# Fitting an antibody to a HeH/LEM domain-containing protein

A surface rich in charged side chains poses a chemical problem: a binder must replace the water it strips from polar groups while finding enough nonpolar surface to pack against. The site considered here, on a HeH/LEM domain-containing protein from Bacillaceae, mixes lysines, arginines and carboxylates with scattered hydrophobic residues. Nothing here was measured; all structures and effects on binding are computed predictions.

Target: MSNTLKVEEIKEKLTAAGISFDEKMKKEDLLRLLEDSTQNENDATSSEETAPVVEPKKKYVVVHDFKDLKDGTVYIKGDIYPRKADAVVDEERVKELSSTKNKIGRVLIQEQE

Starting antibody Fv: VH: QVQLQQSGAELARPGASVKLSCKASGYTFTDSSINWVKQRTGQGLEWIGEIIPINGRTYYNEKFKGKATLTADKSSSTAYMQLSSLTSEDSAVYFCTRQGDYLTPNSDDEDYWGQGTLVTVSA VL: QAVVTQESALTTSPGETVTLTCRSSTGDVRSFLGANWVQEKPDHLFTGLIGGTSNRDPGVPARFSGSLIGDKAALTITGAQTEDEAIYFCALERPTSWVFGGGTKLTVL

Modelled complex:
Amino acid sequence: MSNTLKVEEIKEKLTAAGISFDEKMKKEDLLRLLEDSTQNENDATSSEETAPVVEPKKKYVVVHDFKDLKDGTVYIKGDIYPRKADAVVDEERVKELSSTKNKIGRVLIQEQE
Amino acid sequence: QVQLQQSGAELARPGASVKLSCKASGYTFTDSSINWVKQRTGQGLEWIGEIIPINGRTYYNEKFKGKATLTADKSSSTAYMQLSSLTSEDSAVYFCTRQGDYLTPNSDDEDYWGQGTLVTVSA
Amino acid sequence: QAVVTQESALTTSPGETVTLTCRSSTGDVRSFLGANWVQEKPDHLFTGLIGGTSNRDPGVPARFSGSLIGDKAALTITGAQTEDEAIYFCALERPTSWVFGGGTKLTVL
């Protein structure tokens, strides 16, 4: 299934992730760029994963563009927060981003579902 | 307490390069970004670009790609902007400005401006 | 690219309330991260006033407030003082860029 991604879909994912790419890049190069932007959780495991047992990973959708000033990561409306799929979510940070009581004064993320 | 001390005025010839500095004090340098702004005489302000000192990541206004290069030295708490291939259009006052974390509403992080550096390019 | 427009000049009197506006050619300013306001006084003295549309920087007098009015960002000076005579710039922030307005020269007679 992942090998059937169209070039346009890969570019959409890179754009959503805020990753610069050359429009003339070949599919293989675009795939490498996309894979480099994610954690390598599945490099050796084909049938079993080391799944988190204690808590399911909560996912948040970005509802307003913002930049995380800690590392300059840019989130565009529709992105998944946090960018890294296996990141541990700081509950206090989520409260700041999910409320209007941040310096931007807007809700920036909300829980999916 | 927060200060951005910019380097002194530059007089340069066309085609040369200059490197401007912006030394930060009164806060943790890696906690906020530094933006650079151009002001030409009788004109408004133009945003040049941004550097995030903790990791060196940069963002540029397209108009200044190839003209400006932003760097930061964490050990000296200093941001730099190099302007290359100078022309008379580059004669301006250049400011650095600190952008604090806008996700923490009650922090002491605020926007501060340096005093500006005049660059004069003449033949 | 967005063009950010401000009144070129406004005149007020001490004690009056004056509102400066900031609009974008691309439409409603709410599509930006926020509006920032900075004051320029003689000898290129810039002082940040408002960040994130409405957050007054520490040490900025309470007579300065930022808000949204319709599709524009606004800086309101309630009870203007003679020392408020200055040029006021707005900047509309995107995640990877800023766009400055042309500045409003405020005269306080």

Numbering is sequential along each chain. Antibody residues carry VH or VL, and all others belong to the target. Each variant is built on the running best and compared with it.

## The heavy-chain CDR3

VH p.Gln99Glu/p.Asp109Phe adds a carboxylate at one CDR-H3 position and trades another for an aromatic ring. The old contacts are unknown, since the starting antibody cannot be placed reliably on the target. Predicted binding is essentially unchanged. The placement stays uncertain, and neither mutation is kept.

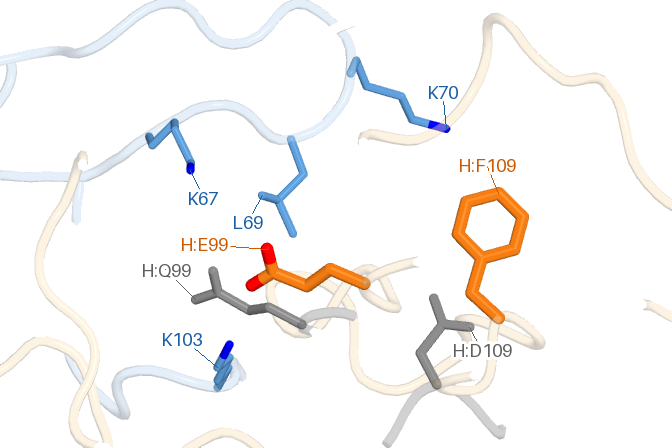
VH p.Gln99Glu/p.Asp109Phe, with old side chains in gray, new ones in orange, and target Lys67, Leu69, Lys70 and Lys103 in blue. Throughout, dashed lines are the polar contacts of just the one model drawn; the text counts only contacts that most of the models share.

VH p.Ser107Asp/p.Asp109Leu, again with no known prior contacts, moves a negative charge along the loop. The modelled interface holds level, so the starting design stays. VH Leu109 only grazes Lys103, and VH Asp107 finds no lasting partner.

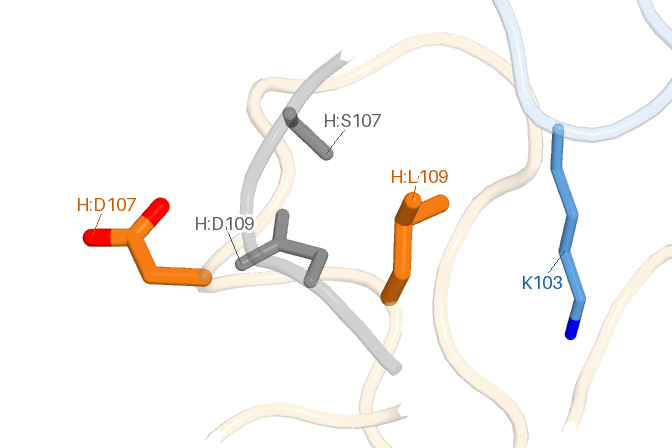
VH p.Ser107Asp/p.Asp109Leu with target Lys103.

## The light-chain loops and CDR-H1

VL p.Leu33Ile/p.Asn55Tyr shifts a side-chain branch in CDR-L1 and puts a ring in CDR-L2, where the old contacts are likewise undefined. The pair is predicted to strengthen binding and becomes the running best. VL Ile33 lies against Asp65, Phe66 and Ile104 and hydrogen-bonds through its backbone to His64, while VL Tyr55 rests on Lys103. Nonpolar packing probably helps settle the complex, although the two contributions cannot be separated.

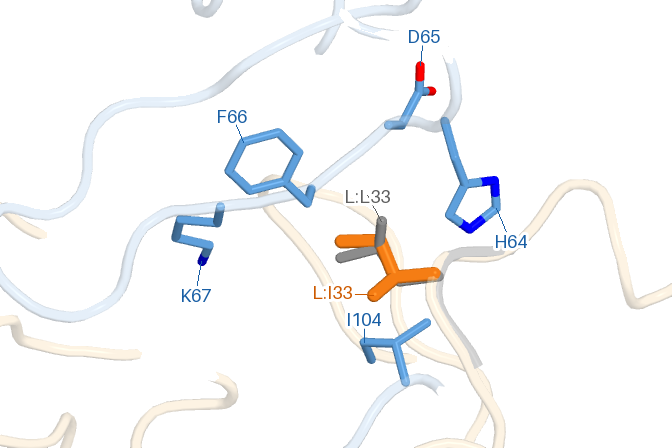
VL p.Leu33Ile with target His64, Asp65, Phe66, Lys67 and Ile104, the old binder overlaid on the new pose.

VL p.Gly52Asp adds a charged side chain where a CDR-L2 glycine brushes Lys103 and Ile104. The modelled interface deteriorates, and glycine stays. The antibody no longer has a dependable placement, perhaps because there is too little room or water for a carboxylate, despite the nearby lysine.

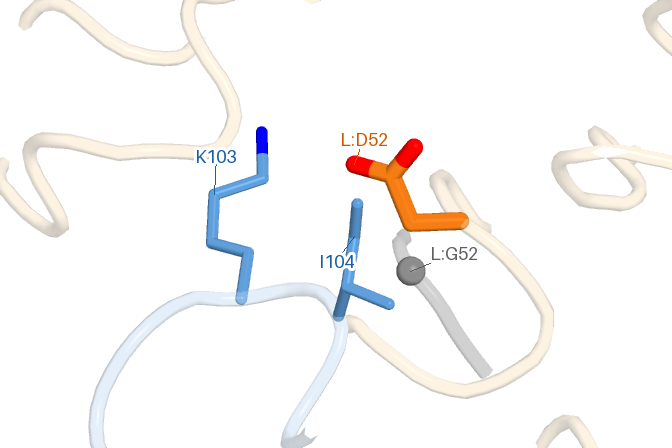
VL p.Gly52Asp with target Lys103 and Ile104.

VH p.Ser33Met/VL p.Ser97Asn replaces a CDR-H1 serine that skims Leu69 and a CDR-L3 serine without a regular partner. Little changes in predicted binding, and both mutations are dropped. VH Met33 packs against Leu69 and VL Asn97 remains free, so added contact need not bring a net gain.

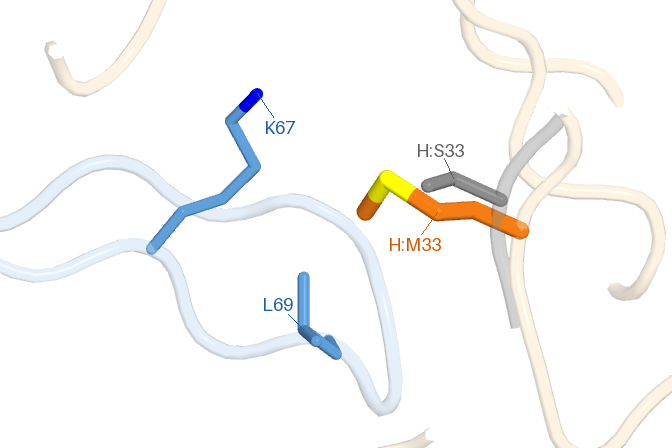
VH p.Ser33Met with target Lys67 and Leu69.

VL p.Tyr55Leu exchanges the ring resting on Lys103 for an aliphatic group. This is predicted to weaken binding, so tyrosine is retained. The binding arrangement becomes uncertain, suggesting that hydrophobicity alone is insufficient here. An aromatic face may suit both the lysine's hydrocarbon stem and its positive tip.

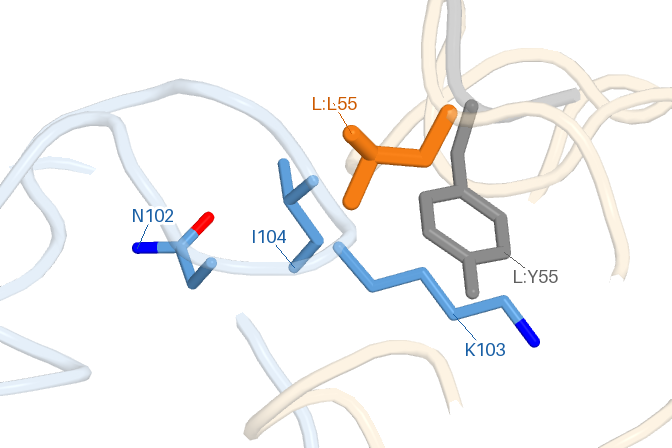
VL p.Tyr55Leu with target Asn102, Lys103 and Ile104.

## The CDR3 loops and the target helices

VH p.Leu103Ala/p.Pro105Ser trims a CDR-H3 leucine lying against the helical residues Arg93, Glu96 and Leu97, and replaces a proline with no persistent contact. The modelled interface improves, and both mutations are carried forward. VH Ala103 lightly touches the same residues plus Asn102 and Leu108, and VH Ser105 just reaches Lys101. Elsewhere, some packing on Leu69 and Asp71 is lost, while CDR-L3 gains contact with Phe66 and Val74. A less bulky, more flexible loop may let the antibody seat differently.

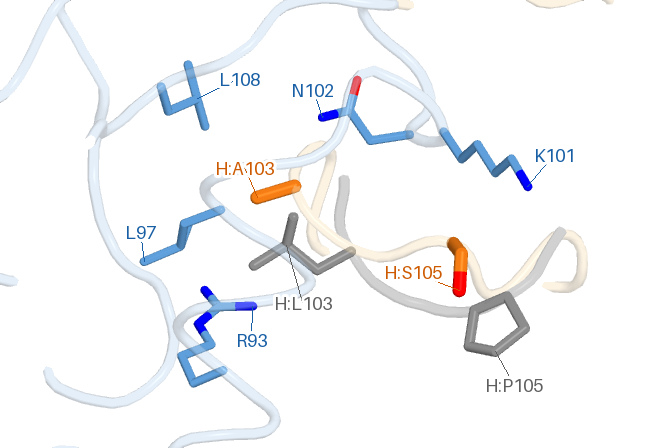
VH p.Leu103Ala/p.Pro105Ser with target Arg93, Leu97, Lys101, Asn102 and Leu108, the old binder overlaid on the new pose.

VH p.Asp101Gln/VL p.Pro95Ile alters both CDR3 loops. The aspartate touches Leu69 and forms a salt bridge with Arg93; the proline contacts Asp65, Phe66 and Val74, its backbone hydrogen-bonded to Lys67. Predicted binding weakens, and the variant is set aside. The antibody shifts, and VL Ile95 extends its packing to Glu12, Ala16 and Lys67. VH Gln101 keeps Leu69 but loses the salt bridge. That loss is a plausible cause, as is removal of the proline's rigidity.

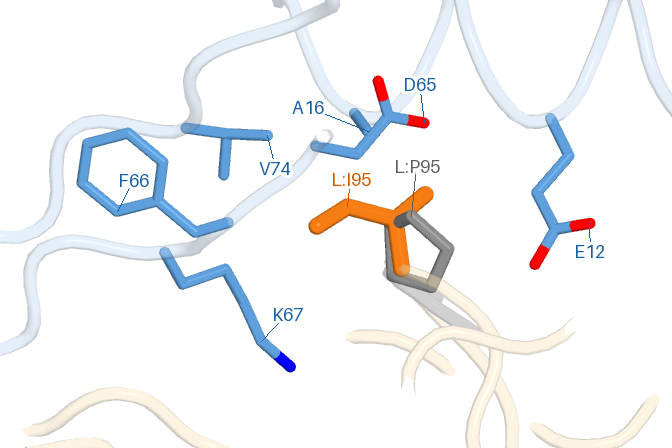
VL p.Pro95Ile with target Glu12, Ala16, Asp65, Phe66, Lys67 and Val74, the old binder overlaid on the new pose.

## The target loop around Lys103 and Arg106

VH p.Glu110Asp shortens a CDR-H3 side chain in marginal contact with Lys103. The modelled interface is about as good as before, and glutamate stays. Aspartate loses the contact, which apparently contributes little.

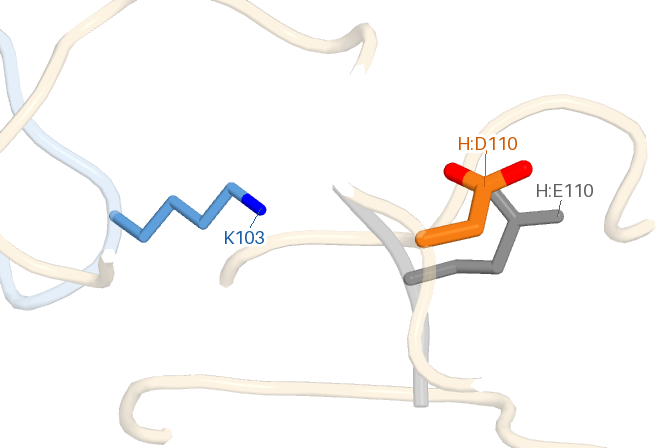
VH p.Glu110Asp with target Lys103.

VH p.Tyr102Leu/VL p.Arg30Thr changes CDR-H3 and CDR-L1. The tyrosine packs against Phe66 and Ile104, hydrogen-bonds to the Lys67 backbone, and pairs backbone to backbone with Lys103. The arginine's backbone bonds to Arg106. Together the mutations are predicted to strengthen binding, giving a new running best. VH Leu102 both packs and forms main-chain hydrogen bonds with Lys103 and Ile104, whereas VL Thr30 only brushes His64 and Arg106. Leucine may allow the two backbones to pair more fully.

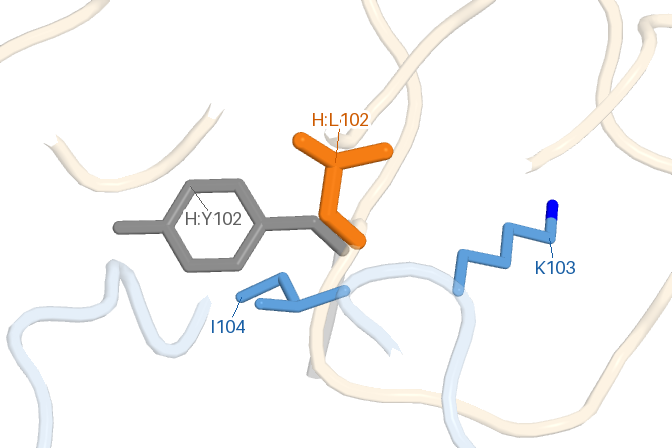
VH p.Tyr102Leu with target Lys103 and Ile104, the old binder overlaid on the new pose.

VL p.Thr30Arg restores arginine in place of the threonine that skims His64 and Arg106. The modelled interface improves, and the reversion is kept. The backbone bond to Arg106 returns, and CDR-H2 gains contacts with Thr15 and Ala16, so arginine may act through loop positioning. With arginine back, the net gain over these two variants belongs to VH p.Tyr102Leu.

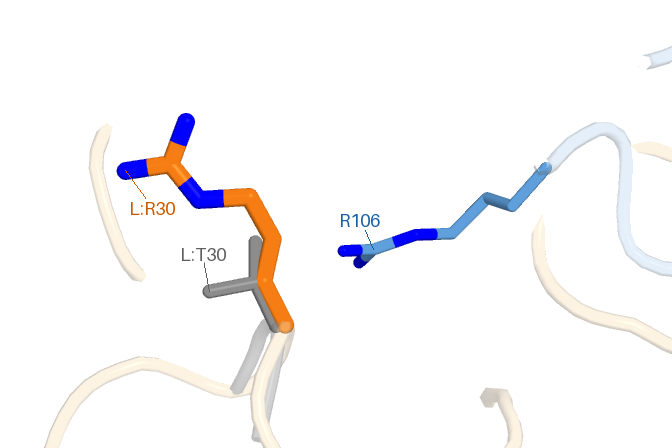
VL p.Thr30Arg with target Arg106, the old binder overlaid on the new pose.

## The heavy-chain CDR2

VH p.Arg57Gln neutralizes a residue that hydrogen-bonds to the Ala16 backbone but sits near the like-charged Arg83. Predicted binding hardly moves, and arginine remains. Glutamine makes no sustained contact, so the lost bond and the relieved repulsion may cancel.

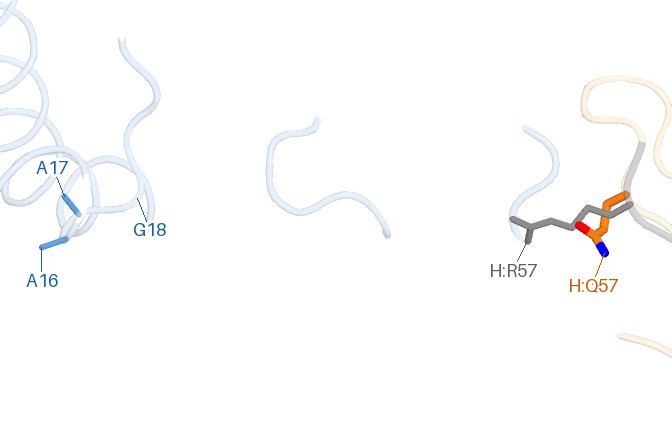
VH p.Arg57Gln with target Ala16, Ala17 and Gly18.

## CDR-H3 beside target Glu96 and Lys103

VH p.Leu102Tyr/p.Ser105Gln replaces the leucine paired with Lys103 and Ile104, along with a serine whose side chain and backbone now both bond to Glu96. The modelled interface deteriorates, leaving the running best in place. VH Tyr102 regains Phe66 and Lys67 but lacks the main-chain bond to Ile104, and VH Gln105 leaves Glu96 for Lys101 and Asn102. Either loss could be responsible; the first agrees with the earlier preference for leucine.

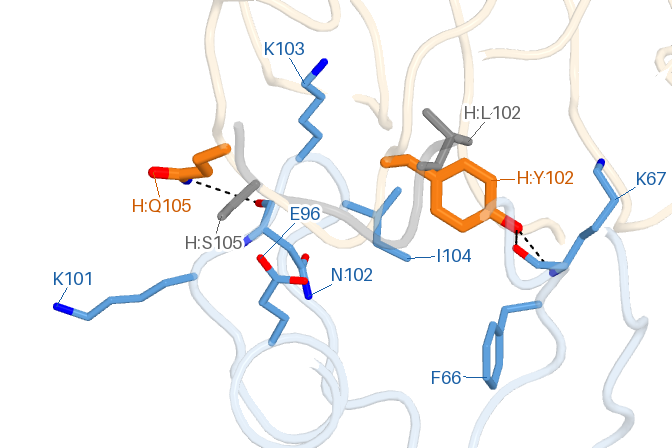
VH p.Leu102Tyr/p.Ser105Gln with target Phe66, Lys67, Glu96 and Lys101 through Ile104.

VH p.Ser32Gly/p.Ser107Asp changes a CDR-H1 serine that grazes Leu69 and a CDR-H3 serine bonded to Lys103 through side chain and backbone. The predicted effect is neutral, and neither mutation is adopted. VH Gly32 still grazes Leu69, while VH Asp107 disengages. A new bond from the VH Asn106 backbone to Lys103 may compensate.

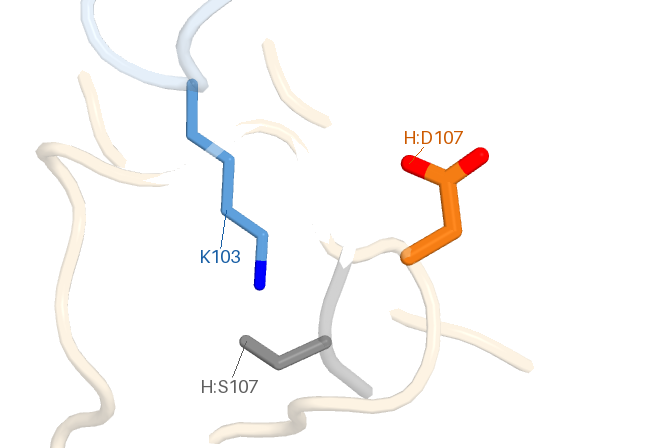
VH p.Ser107Asp with target Lys103.

VH p.Asn106Asp puts a charge on a residue in faint contact with Glu96. The modelled interface neither improves nor deteriorates appreciably, and asparagine stays. The VH Asp106 backbone bonds to Lys103 as VH Ser107 loses a bond to it, apparently an even exchange.

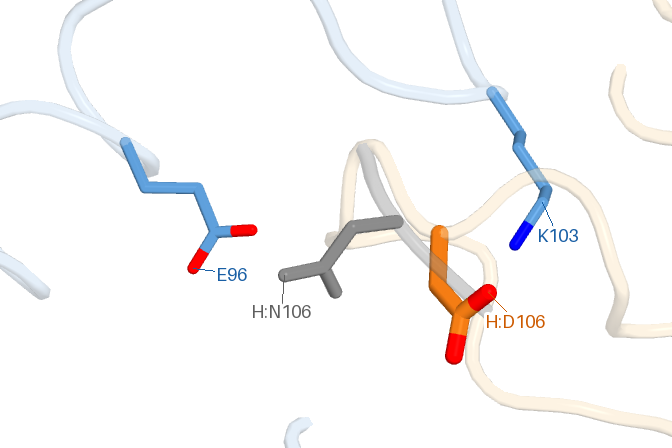
VH p.Asn106Asp with target Glu96 and Lys103.

## The interface as a whole

The overall best design carries VH p.Tyr102Leu/p.Leu103Ala/p.Pro105Ser and VL p.Leu33Ile/p.Asn55Tyr. Its interface is modelled with confidence, and it is predicted to bind far better than the starting antibody.

Its sequence: VH: QVQLQQSGAELARPGASVKLSCKASGYTFTDSSINWVKQRTGQGLEWIGEIIPINGRTYYNEKFKGKATLTADKSSSTAYMQLSSLTSEDSAVYFCTRQGDLATSNSDDEDYWGQGTLVTVSA VL: QAVVTQESALTTSPGETVTLTCRSSTGDVRSFIGANWVQEKPDHLFTGLIGGTSYRDPGVPARFSGSLIGDKAALTITGAQTEDEAIYFCALERPTSWVFGGGTKLTVL

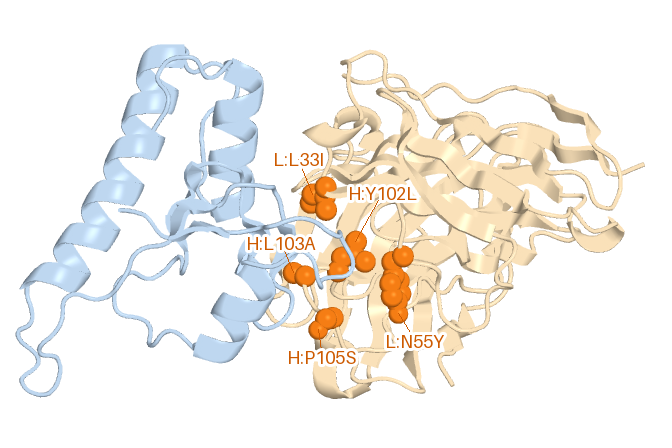
The final complex, with the target in pale blue, the antibody in pale orange, and side chains that differ from the start as orange spheres.

The predictions favor a CDR-H3 that pairs its backbone with target Lys103 and Ile104. They prefer leucine to tyrosine at VH 102, and the compact combination of VH Ala103, against Phe66, with VH Ser105, bonded to Glu96. In the light chain they favor branched, nonpolar VL Ile33 against Phe66 and Ile104, together with aromatic VL Tyr55 on Lys103, and arginine over threonine at VL 30. Salt bridges complete the modelled interface, joining VH Asp101 to Arg93 and both VH Glu50 and VL Glu93 to Lys67.

The predictions argue against aspartate in place of VL Gly52, leucine at VL 55, and the combination of VH Gln101 with VL Ile95. Variants that add carboxylates to CDR-H3 bring no predicted gain, even near Lys103. That lysine appears better served by packing and hydrogen bonds than by extra negative charge.